The target is a bacterial protein containing a YgjP-like metallopeptidase domain, and the binder is a nanobody of 119 residues.

Target sequence: MSKWKDKYEFKKEVVKYADKLDVTFKRISVRPMSRKWASCSTDGNLNFNDELIEMDKKLGRYVIVHELLHFHYPNHGKLWKSLMRAYLGDYEKLEKQLKSISCR

Starting nanobody: QVQLVESGGGLVQAGGSLRLSCGASGTTLSGNNVGWYRQASGKQRELVASIAIGDDTYYADSVKGRFTISRDNAKNTVYLQMNSLKPEDTAVYYCKASINRGGRRYTYWGQGTQVTVSS

Backbone model:
């Protein structure tokens, strides 16, 4: 299991996936957030909950890919699911893990 | 038509410096993410540095601290300042921009400029 070294490493991973997924963004912020793991404004501001930095990298990658795919696929249809599986493997396991953590 | 043109490549000794320029015509770079990529002979093209719309910058580990990406909106140009060059930096360097035109996103690449670092 791997943990993020710092916020900058997390932001570089976001940039890596944004490049692969052809997503343009204005800025990336890793900051305290309530009741959400991530959000994107209409201006292209990407926000990620800073609690993700303390978690296994797989969970952070799930959130990154999930958020970025919504730029192209707003619903969790077949193509969205296919791409999630291609990038993350068994992403449904990761989703369940995150739900068990986000009770606060 | 949108065109990206790289310049500033060349032959330089290890430890030296070069400044690459990516100029755009037919669009503005100020409203778009721009990245520098490189491809060494026999290797895959890799992201070296990027500058986001909000001017935040990101670097590959292999170049962080040595390379600086910057933008001059008045000249519609993005630069890559390369310091402390190593033979491992030898590659063709490409500029890439993702441009939003008419609600659609288009990706443009420049032709590339060769950087050769001799030992």

The site lies mostly near the target's N-terminus, where a helix bearing Val15 and Asp19 runs into a loop, Asp22 to Lys26, and then a short strand. Residues are numbered sequentially along each chain, not by an antibody scheme. Nothing here is measured: both structures and outcomes are computed. Each mutant is compared with the parent sequence, the best design up to that point.

What does N33M + I53V + D55G do? In the nanobody's CDR1, Asn33 lies against target Thr24 and hydrogen-bonds to the Phe25 backbone. In CDR2, Ile53 covers target Thr24, Phe25 and Lys26, while Asp55 has no lasting contact.

Prediction: Computed binding goes up, and this becomes the parent sequence. Met33 gives up the hydrogen bond but rests on target Thr24 and Phe25, Val53 keeps Phe25 and Lys26, and Gly55 stays clear. Binder Ser98 gains a hydrogen bond to target Thr24. Methionine plausibly suits the aromatic ring, though no edit can claim the gain alone.

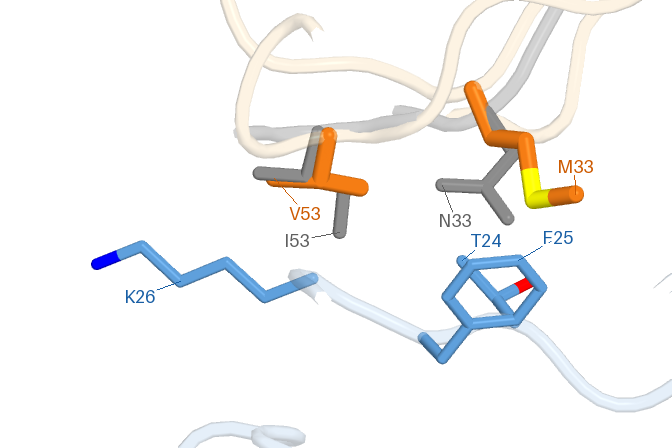
I53V and N33M beside target Thr24, Phe25 and Lys26, with old side chains in gray, new ones in orange and target residues in blue. Each close-up shows one of several predicted models, with close polar atoms joined by dashes; the text counts only contacts that most of the models share.

How about V53S + S98G? Val53 sits against target Phe25 and Lys26, and Ser98, in CDR3, hydrogen-bonds to target Thr24.

Prediction: Computed binding holds level, so the parent sequence stays. Ser53 bonds to the target's Phe25 backbone, and Gly98 reaches Thr24 through its own backbone. The pose shifts, moving binder Met33 toward target Val15 and Asp19 and taking binder Tyr58 off Lys11 and Phe25. New and lost contacts may roughly cancel.

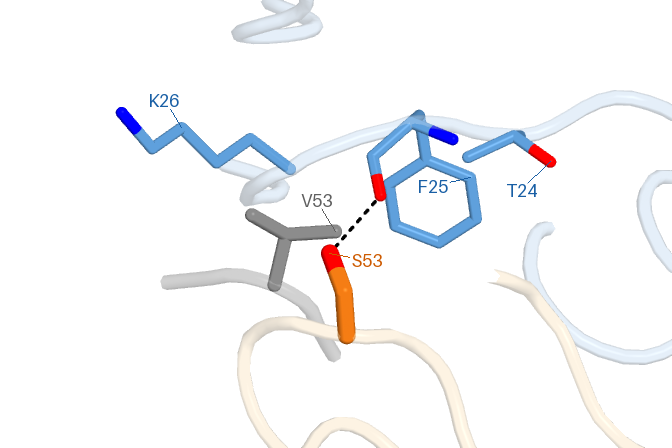
V53S with target Thr24, Phe25 and Lys26.

What happens with S50D + A52L + G54S? In and around CDR2, Ser50 grazes target Val15, Ala52 rests on Phe25, and Gly54 shares a backbone hydrogen bond with Lys26.

Prediction: A large predicted loss, with no reliable placement of the nanobody. Leucine may crowd target Phe25, serine may disturb a turn that suits glycine, or aspartate may be unwelcome near target Asp19. These possibilities cannot be separated.

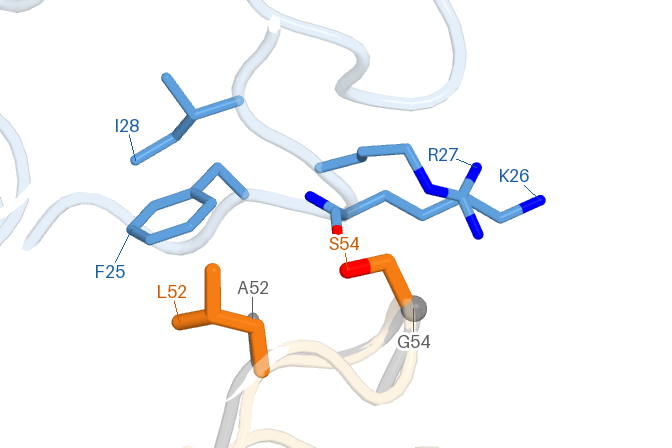
A52L and G54S laid onto the parent's pose, near target Phe25, Lys26, Arg27 and Ile28.

What comes of I99T? Ile99, in CDR3, makes no sustained contact with the target.

Prediction: Computed binding goes up sharply, and Thr99 joins the parent sequence. The threonine only brushes target Thr24, while binder Arg105 now leans on target Asp22. That is too little to explain the gain. A smaller, more polar residue may help CDR3 take a suitable shape.

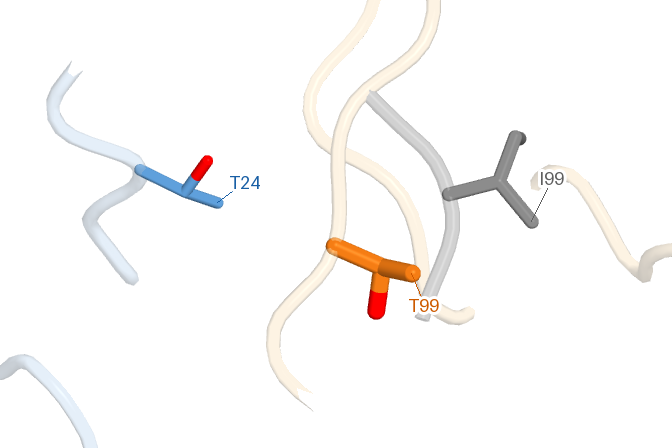
I99T next to target Thr24.

And G31D + S98H? Gly31, in CDR1, stays off the target, while Ser98 has its hydrogen bond to target Thr24.

Prediction: The mutant comes out even in the prediction and is not kept. His98 spreads over target Asp22, Val23 and Thr24, bonding to Thr24 through its backbone, and Asp31 just reaches Thr24. Binder Gly54 gains a bond to target Arg27, but binder Leu47 leaves Asp19. Broader contact evidently need not improve the prediction.

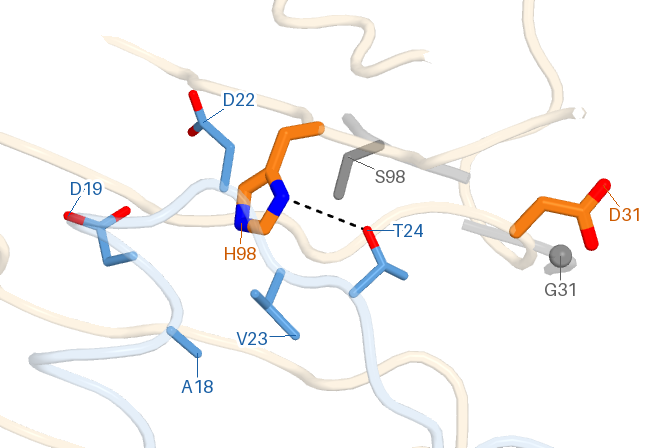
S98H and G31D with target Ala18, Asp19, Asp22, Val23 and Thr24.

Where does A52Q + T99I lead? Ala52 lies against target Phe25, and Thr99 lightly touches Thr24.

Prediction: It comes out far behind in the prediction. Gln52 still meets target Phe25, but the pose shifts, binder Met33 loses that ring, and binder Arg105 stops resting on Asp22. Restoring Ile99, which again makes no steady contact, undoes a large predicted gain and could account for the result without any harm from glutamine.

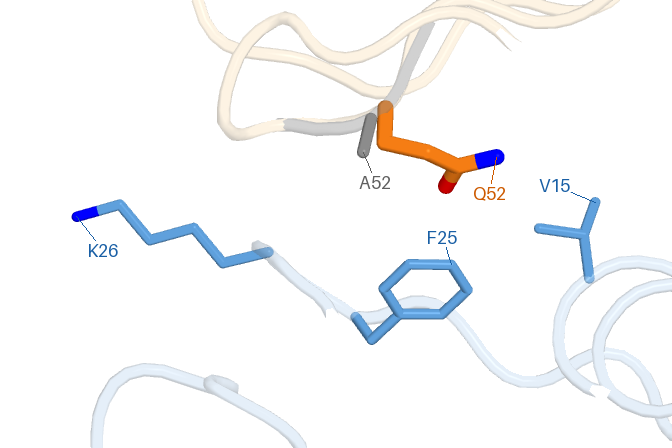
A52Q near target Val15, Phe25 and Lys26.

What about A52T + Y58H + R105G? Ala52 touches target Phe25, and Tyr58 in CDR2 spans Lys11, Val15, Phe25 and Ile28. Arg105 in CDR3 lies on target Asp22 and hydrogen-bonds to its backbone.

Prediction: Computed binding goes down steeply, and no trustworthy pose emerges. Histidine offers less nonpolar surface than tyrosine, and glycine removes the arginine side chain entirely. Weakening both ends of the interface is a likely cause, though Thr52 may contribute.

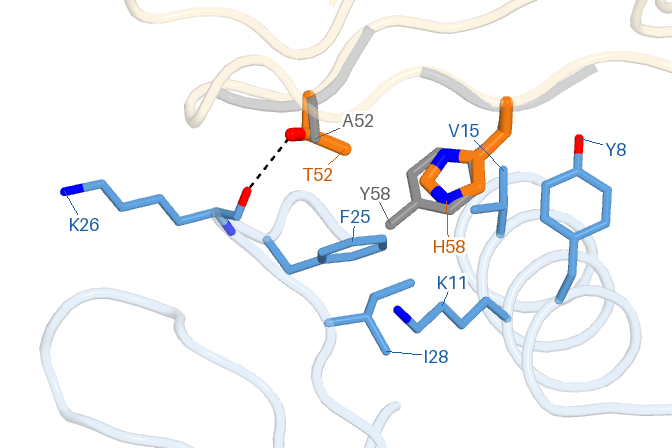
Y58H and A52T among target Tyr8, Lys11, Val15, Phe25, Lys26 and Ile28.

How does S50W + D56E + T99H fare? All three binder residues make only glancing contact: Ser50 with target Val15, Asp56 with Arg27, and Thr99 with Thr24.

Prediction: The predicted loss is large. Trp50 settles on target Val15 and Phe25, Glu56 forms a salt bridge with Lys11, and His99 still only skims Thr24. However, binder Ala52 loses target Phe25, and binder Lys96 loses its salt bridge to Asp19. The bulky tryptophan may displace better contacts than it makes, and giving up Thr99 may also cost something.

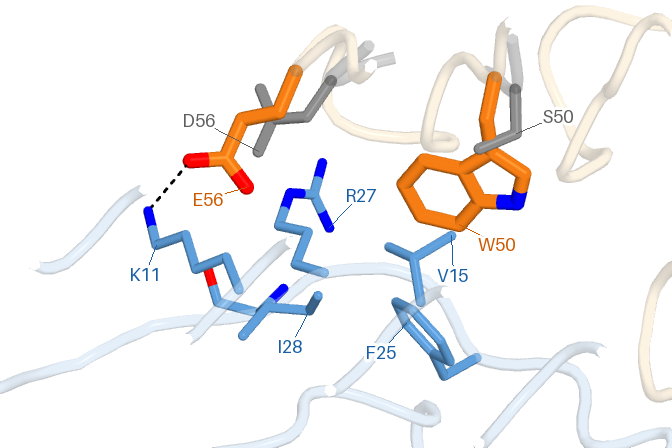
D56E and S50W with target Lys11, Val15, Phe25, Arg27 and Ile28.

What is the effect of M33L + Y58K? Met33 lies over target Thr24 and Phe25, and Tyr58 covers the patch formed by Lys11, Val15, Phe25 and Ile28.

Prediction: This mutant falls well behind in the prediction, with no dependable pose. Lys58 would replace an aromatic ring with a positive charge beside the target's own lysines, and branched leucine may fit less easily than flexible methionine. Either could be responsible.

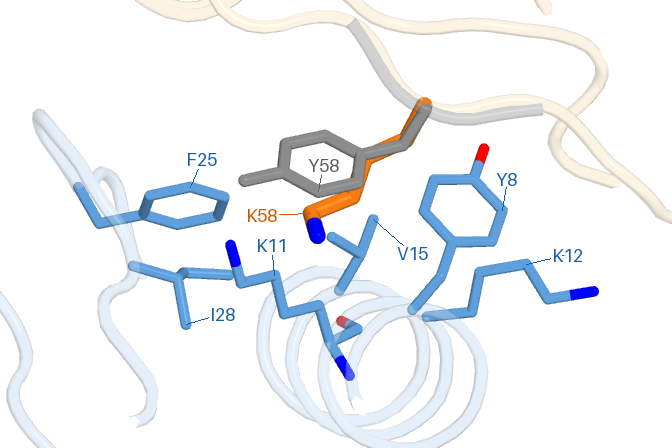
Y58K laid onto the parent's pose, near target Lys11, Lys12, Val15, Phe25 and Ile28.

What follows from M33Y + S98K? Both binder positions meet target Thr24, Ser98 by a hydrogen bond and Met33 by a contact that extends to Phe25.

Prediction: Computed binding goes down a long way, and the nanobody docks differently. Tyr33 lands on target Ile101 and Ser102, while Lys98 makes a salt bridge with Glu51 and bonds to the Ser102 backbone. The move suggests that this bulkier pair fits the original site poorly.

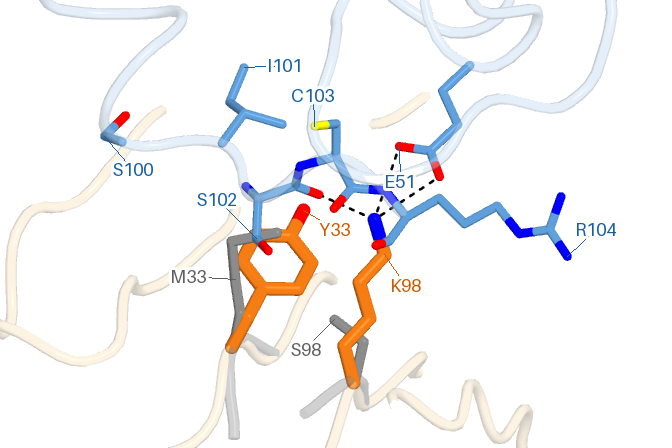
M33Y and S98K with the old binder laid onto the new pose, near target Glu51, Ile101 and Ser102.

How does V53G + D56P play out? In the current parent sequence, Val53 shares a backbone hydrogen bond with target Phe25 and rests on Lys26. Asp56 only grazes target Arg27.

Prediction: The result is a heavy predicted loss. Gly53 hardly reaches target Phe25, Pro56 skims Val15 and Ile28, and binder Gly54 loses its backbone bond to Lys26. Flexible glycine and constrained proline together probably reshape CDR2 so that it no longer pairs with the target's backbone.

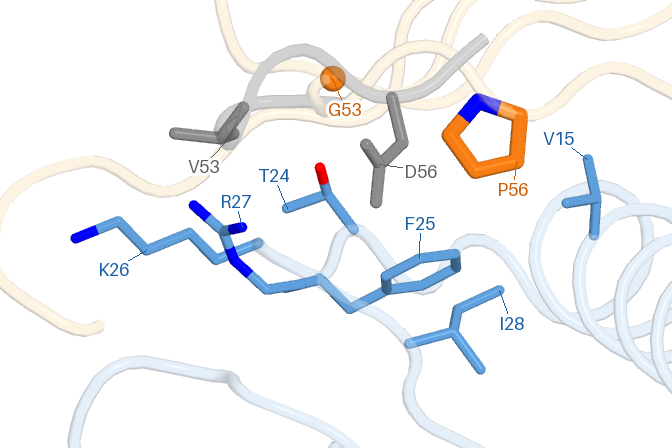
V53G and D56P near target Val15, Phe25, Lys26, Arg27 and Ile28.

What does S98H do alone? It replaces the serine that hydrogen-bonds to target Thr24.

Prediction: There is no appreciable predicted change, and Ser98 stays. His98 rests on target Asp22, bonds to the Val23 backbone, and holds Thr24 through its own backbone. Meanwhile binder Leu47 leaves target Asp19 and binder Val53 leaves Lys26, which may offset the new contacts.

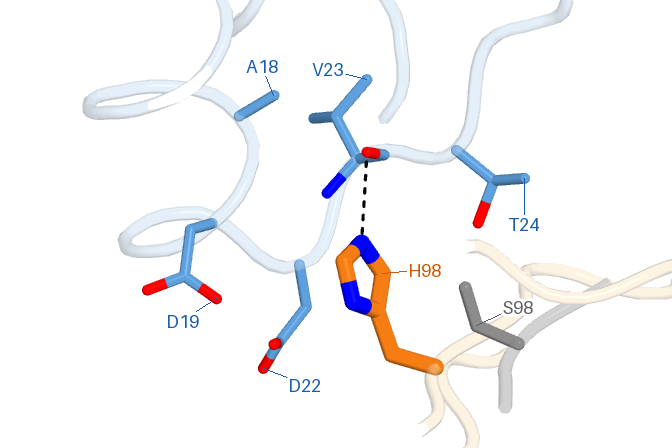
S98H with target Ala18, Asp19, Asp22, Val23 and Thr24.

And S98T? This adds a methyl group to the same serine beside target Thr24 while retaining a hydroxyl.

Prediction: Computed binding goes down. Thr98 keeps the hydrogen bond, but binder Arg105 no longer lies on target Asp22. Since the larger histidine is tolerated, size alone is an unlikely cause. Branching close to the backbone may nudge CDR3 out of place.

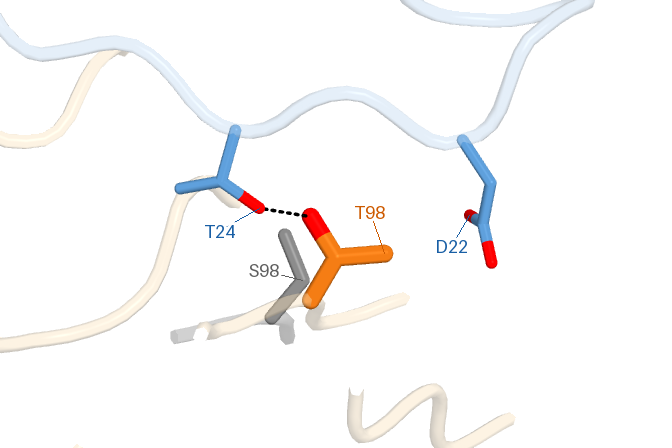
S98T beside target Asp22 and Thr24.

What do we get from N32Y + S98H? Asn32, in CDR1, has no persistent target contact, and Ser98 is bonded to target Thr24.

Prediction: This pair comes out ahead in the prediction and becomes the parent sequence. His98 lies across target Asp19, Asp22 and Val23, with hydrogen bonds to the Val23 backbone and Thr24, and binder Tyr58 picks up target Lys12. Because S98H alone is neutral, Tyr32 appears to make the difference, at least alongside histidine. It makes no steady contact itself, so its effect is presumably indirect.

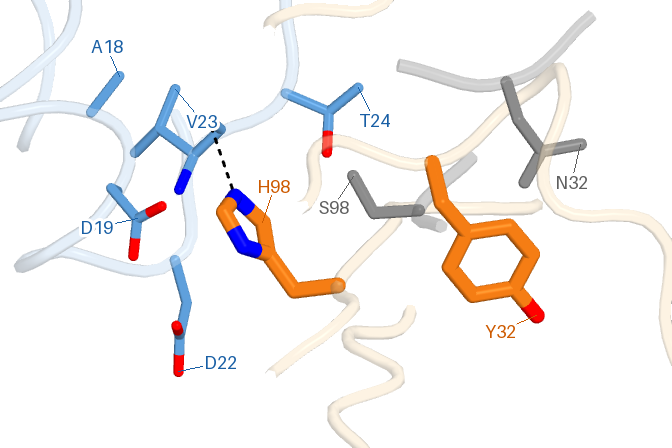
S98H and N32Y with target Ala18, Asp19, Asp22, Val23 and Thr24.

How about H98K? His98 covers target Asp19, Asp22 and Val23 and hydrogen-bonds to Val23 and Thr24.

Prediction: A large predicted loss follows. Lys98 bonds to the backbone of target Ala18 and Val23 but forms no salt bridge with the nearby aspartates. The pose shifts, and binder Met33 slides off target Val15, Ala18 and Asp19 toward Thr24. A long, charged chain seems a poor substitute for the compact ring, even near acidic residues.

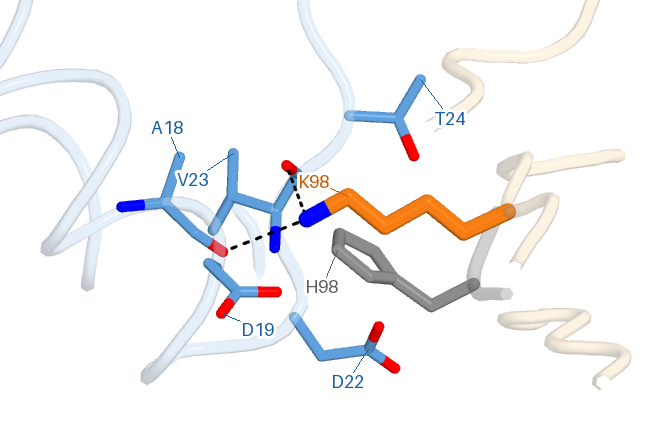
H98K with target Ala18, Asp19, Asp22, Val23 and Thr24.

What happens with V53I + H98F? Val53 now only brushes target Thr24, Phe25 and Lys26, while His98 both rests on and hydrogen-bonds to the target's loop around Val23.

Prediction: The mutant comes out behind in the prediction. Phe98 covers target Asp19, Asp22, Val23 and Thr24 but makes no hydrogen bonds. Ile53 sits on target Thr24 and Phe25 and pairs with the Phe25 backbone, and the shifted pose again draws binder Met33 off the helix. Losing histidine's polar contacts is a plausible cause, though isoleucine may share the blame.

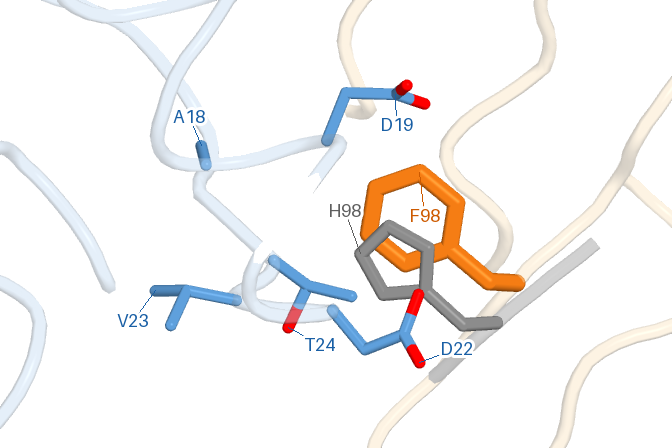
H98F with target Ala18, Asp19, Asp22, Val23 and Thr24.

What comes of G35D + T57V + K96Y? Gly35 in CDR1 just touches target Asp19, and Thr57 in CDR2 grazes Lys12 and Val15. Lys96 in CDR3 forms salt bridges with target Asp19 and Asp22 and bonds to the Asp19 backbone.

Prediction: Computed binding goes down sharply, leaving no credible pose. Tyr96 removes the charge that answers the target's aspartates, while Asp35 would bring a repelling one close by. Electrostatics is the likely explanation, though none of the edits is tested alone.

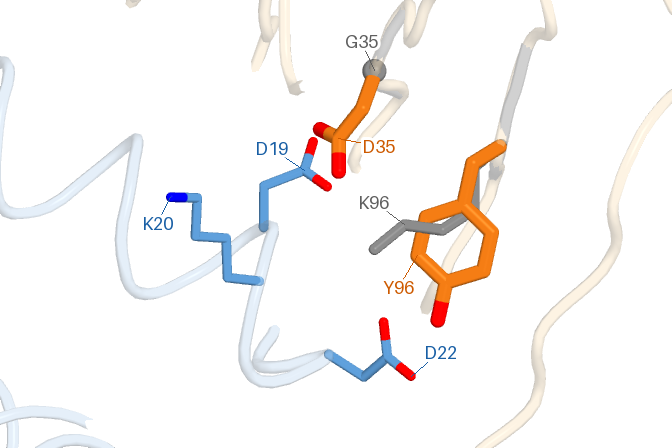
K96Y and G35D laid onto the parent's pose, near target Asp19, Lys20 and Asp22.

The best design overall carries N32Y + N33M + I53V + D55G + S98H + I99T. It comes out far ahead of the start in the prediction, with a confidently modelled interface.

Final nanobody: QVQLVESGGGLVQAGGSLRLSCGASGTTLSGYMVGWYRQASGKQRELVASIAVGGDTYYADSVKGRFTISRDNAKNTVYLQMNSLKPEDTAVYYCKAHTNRGGRRYTYWGQGTQVTVSS

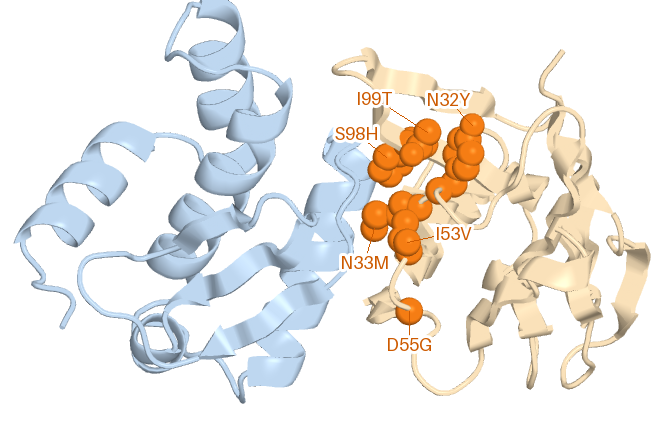
The whole final complex, with the target in pale blue, the binder in pale orange and side chains that differ from the start as orange spheres.

So what does this target want? At its acidic pair, the predictions favor a positive charge and hydrogen-bonding partners. Binder Lys96 bridges target Asp19 and Asp22, binder Tyr37 and Ser50 bond to Asp19, and binder Thr107 bonds to Asp22. Beside them, binder His98 fits against the target's loop, although serine does about as well in the direct comparison. Binder Arg105 extends the interface to target His72 and Tyr73.

Along the helix and at target Phe25, the predictions favor nonpolar surface: flexible Met33, aromatic Tyr58, framework Leu47 and small Ala52 on the binder, with Gly54 pairing to the target's Lys26 backbone. They also favor binder Thr99 and, alongside His98, Tyr32, despite little or no direct contact.

The predictions argue against lysine or threonine at binder position 98 and isoleucine at 99. More tentatively, since these edits come in groups, they argue against bulk at 50 and 52, reshaping CDR2 with Gly53 and Pro56, replacing Tyr58 or Lys96, and placing acidic side chains near target Asp19.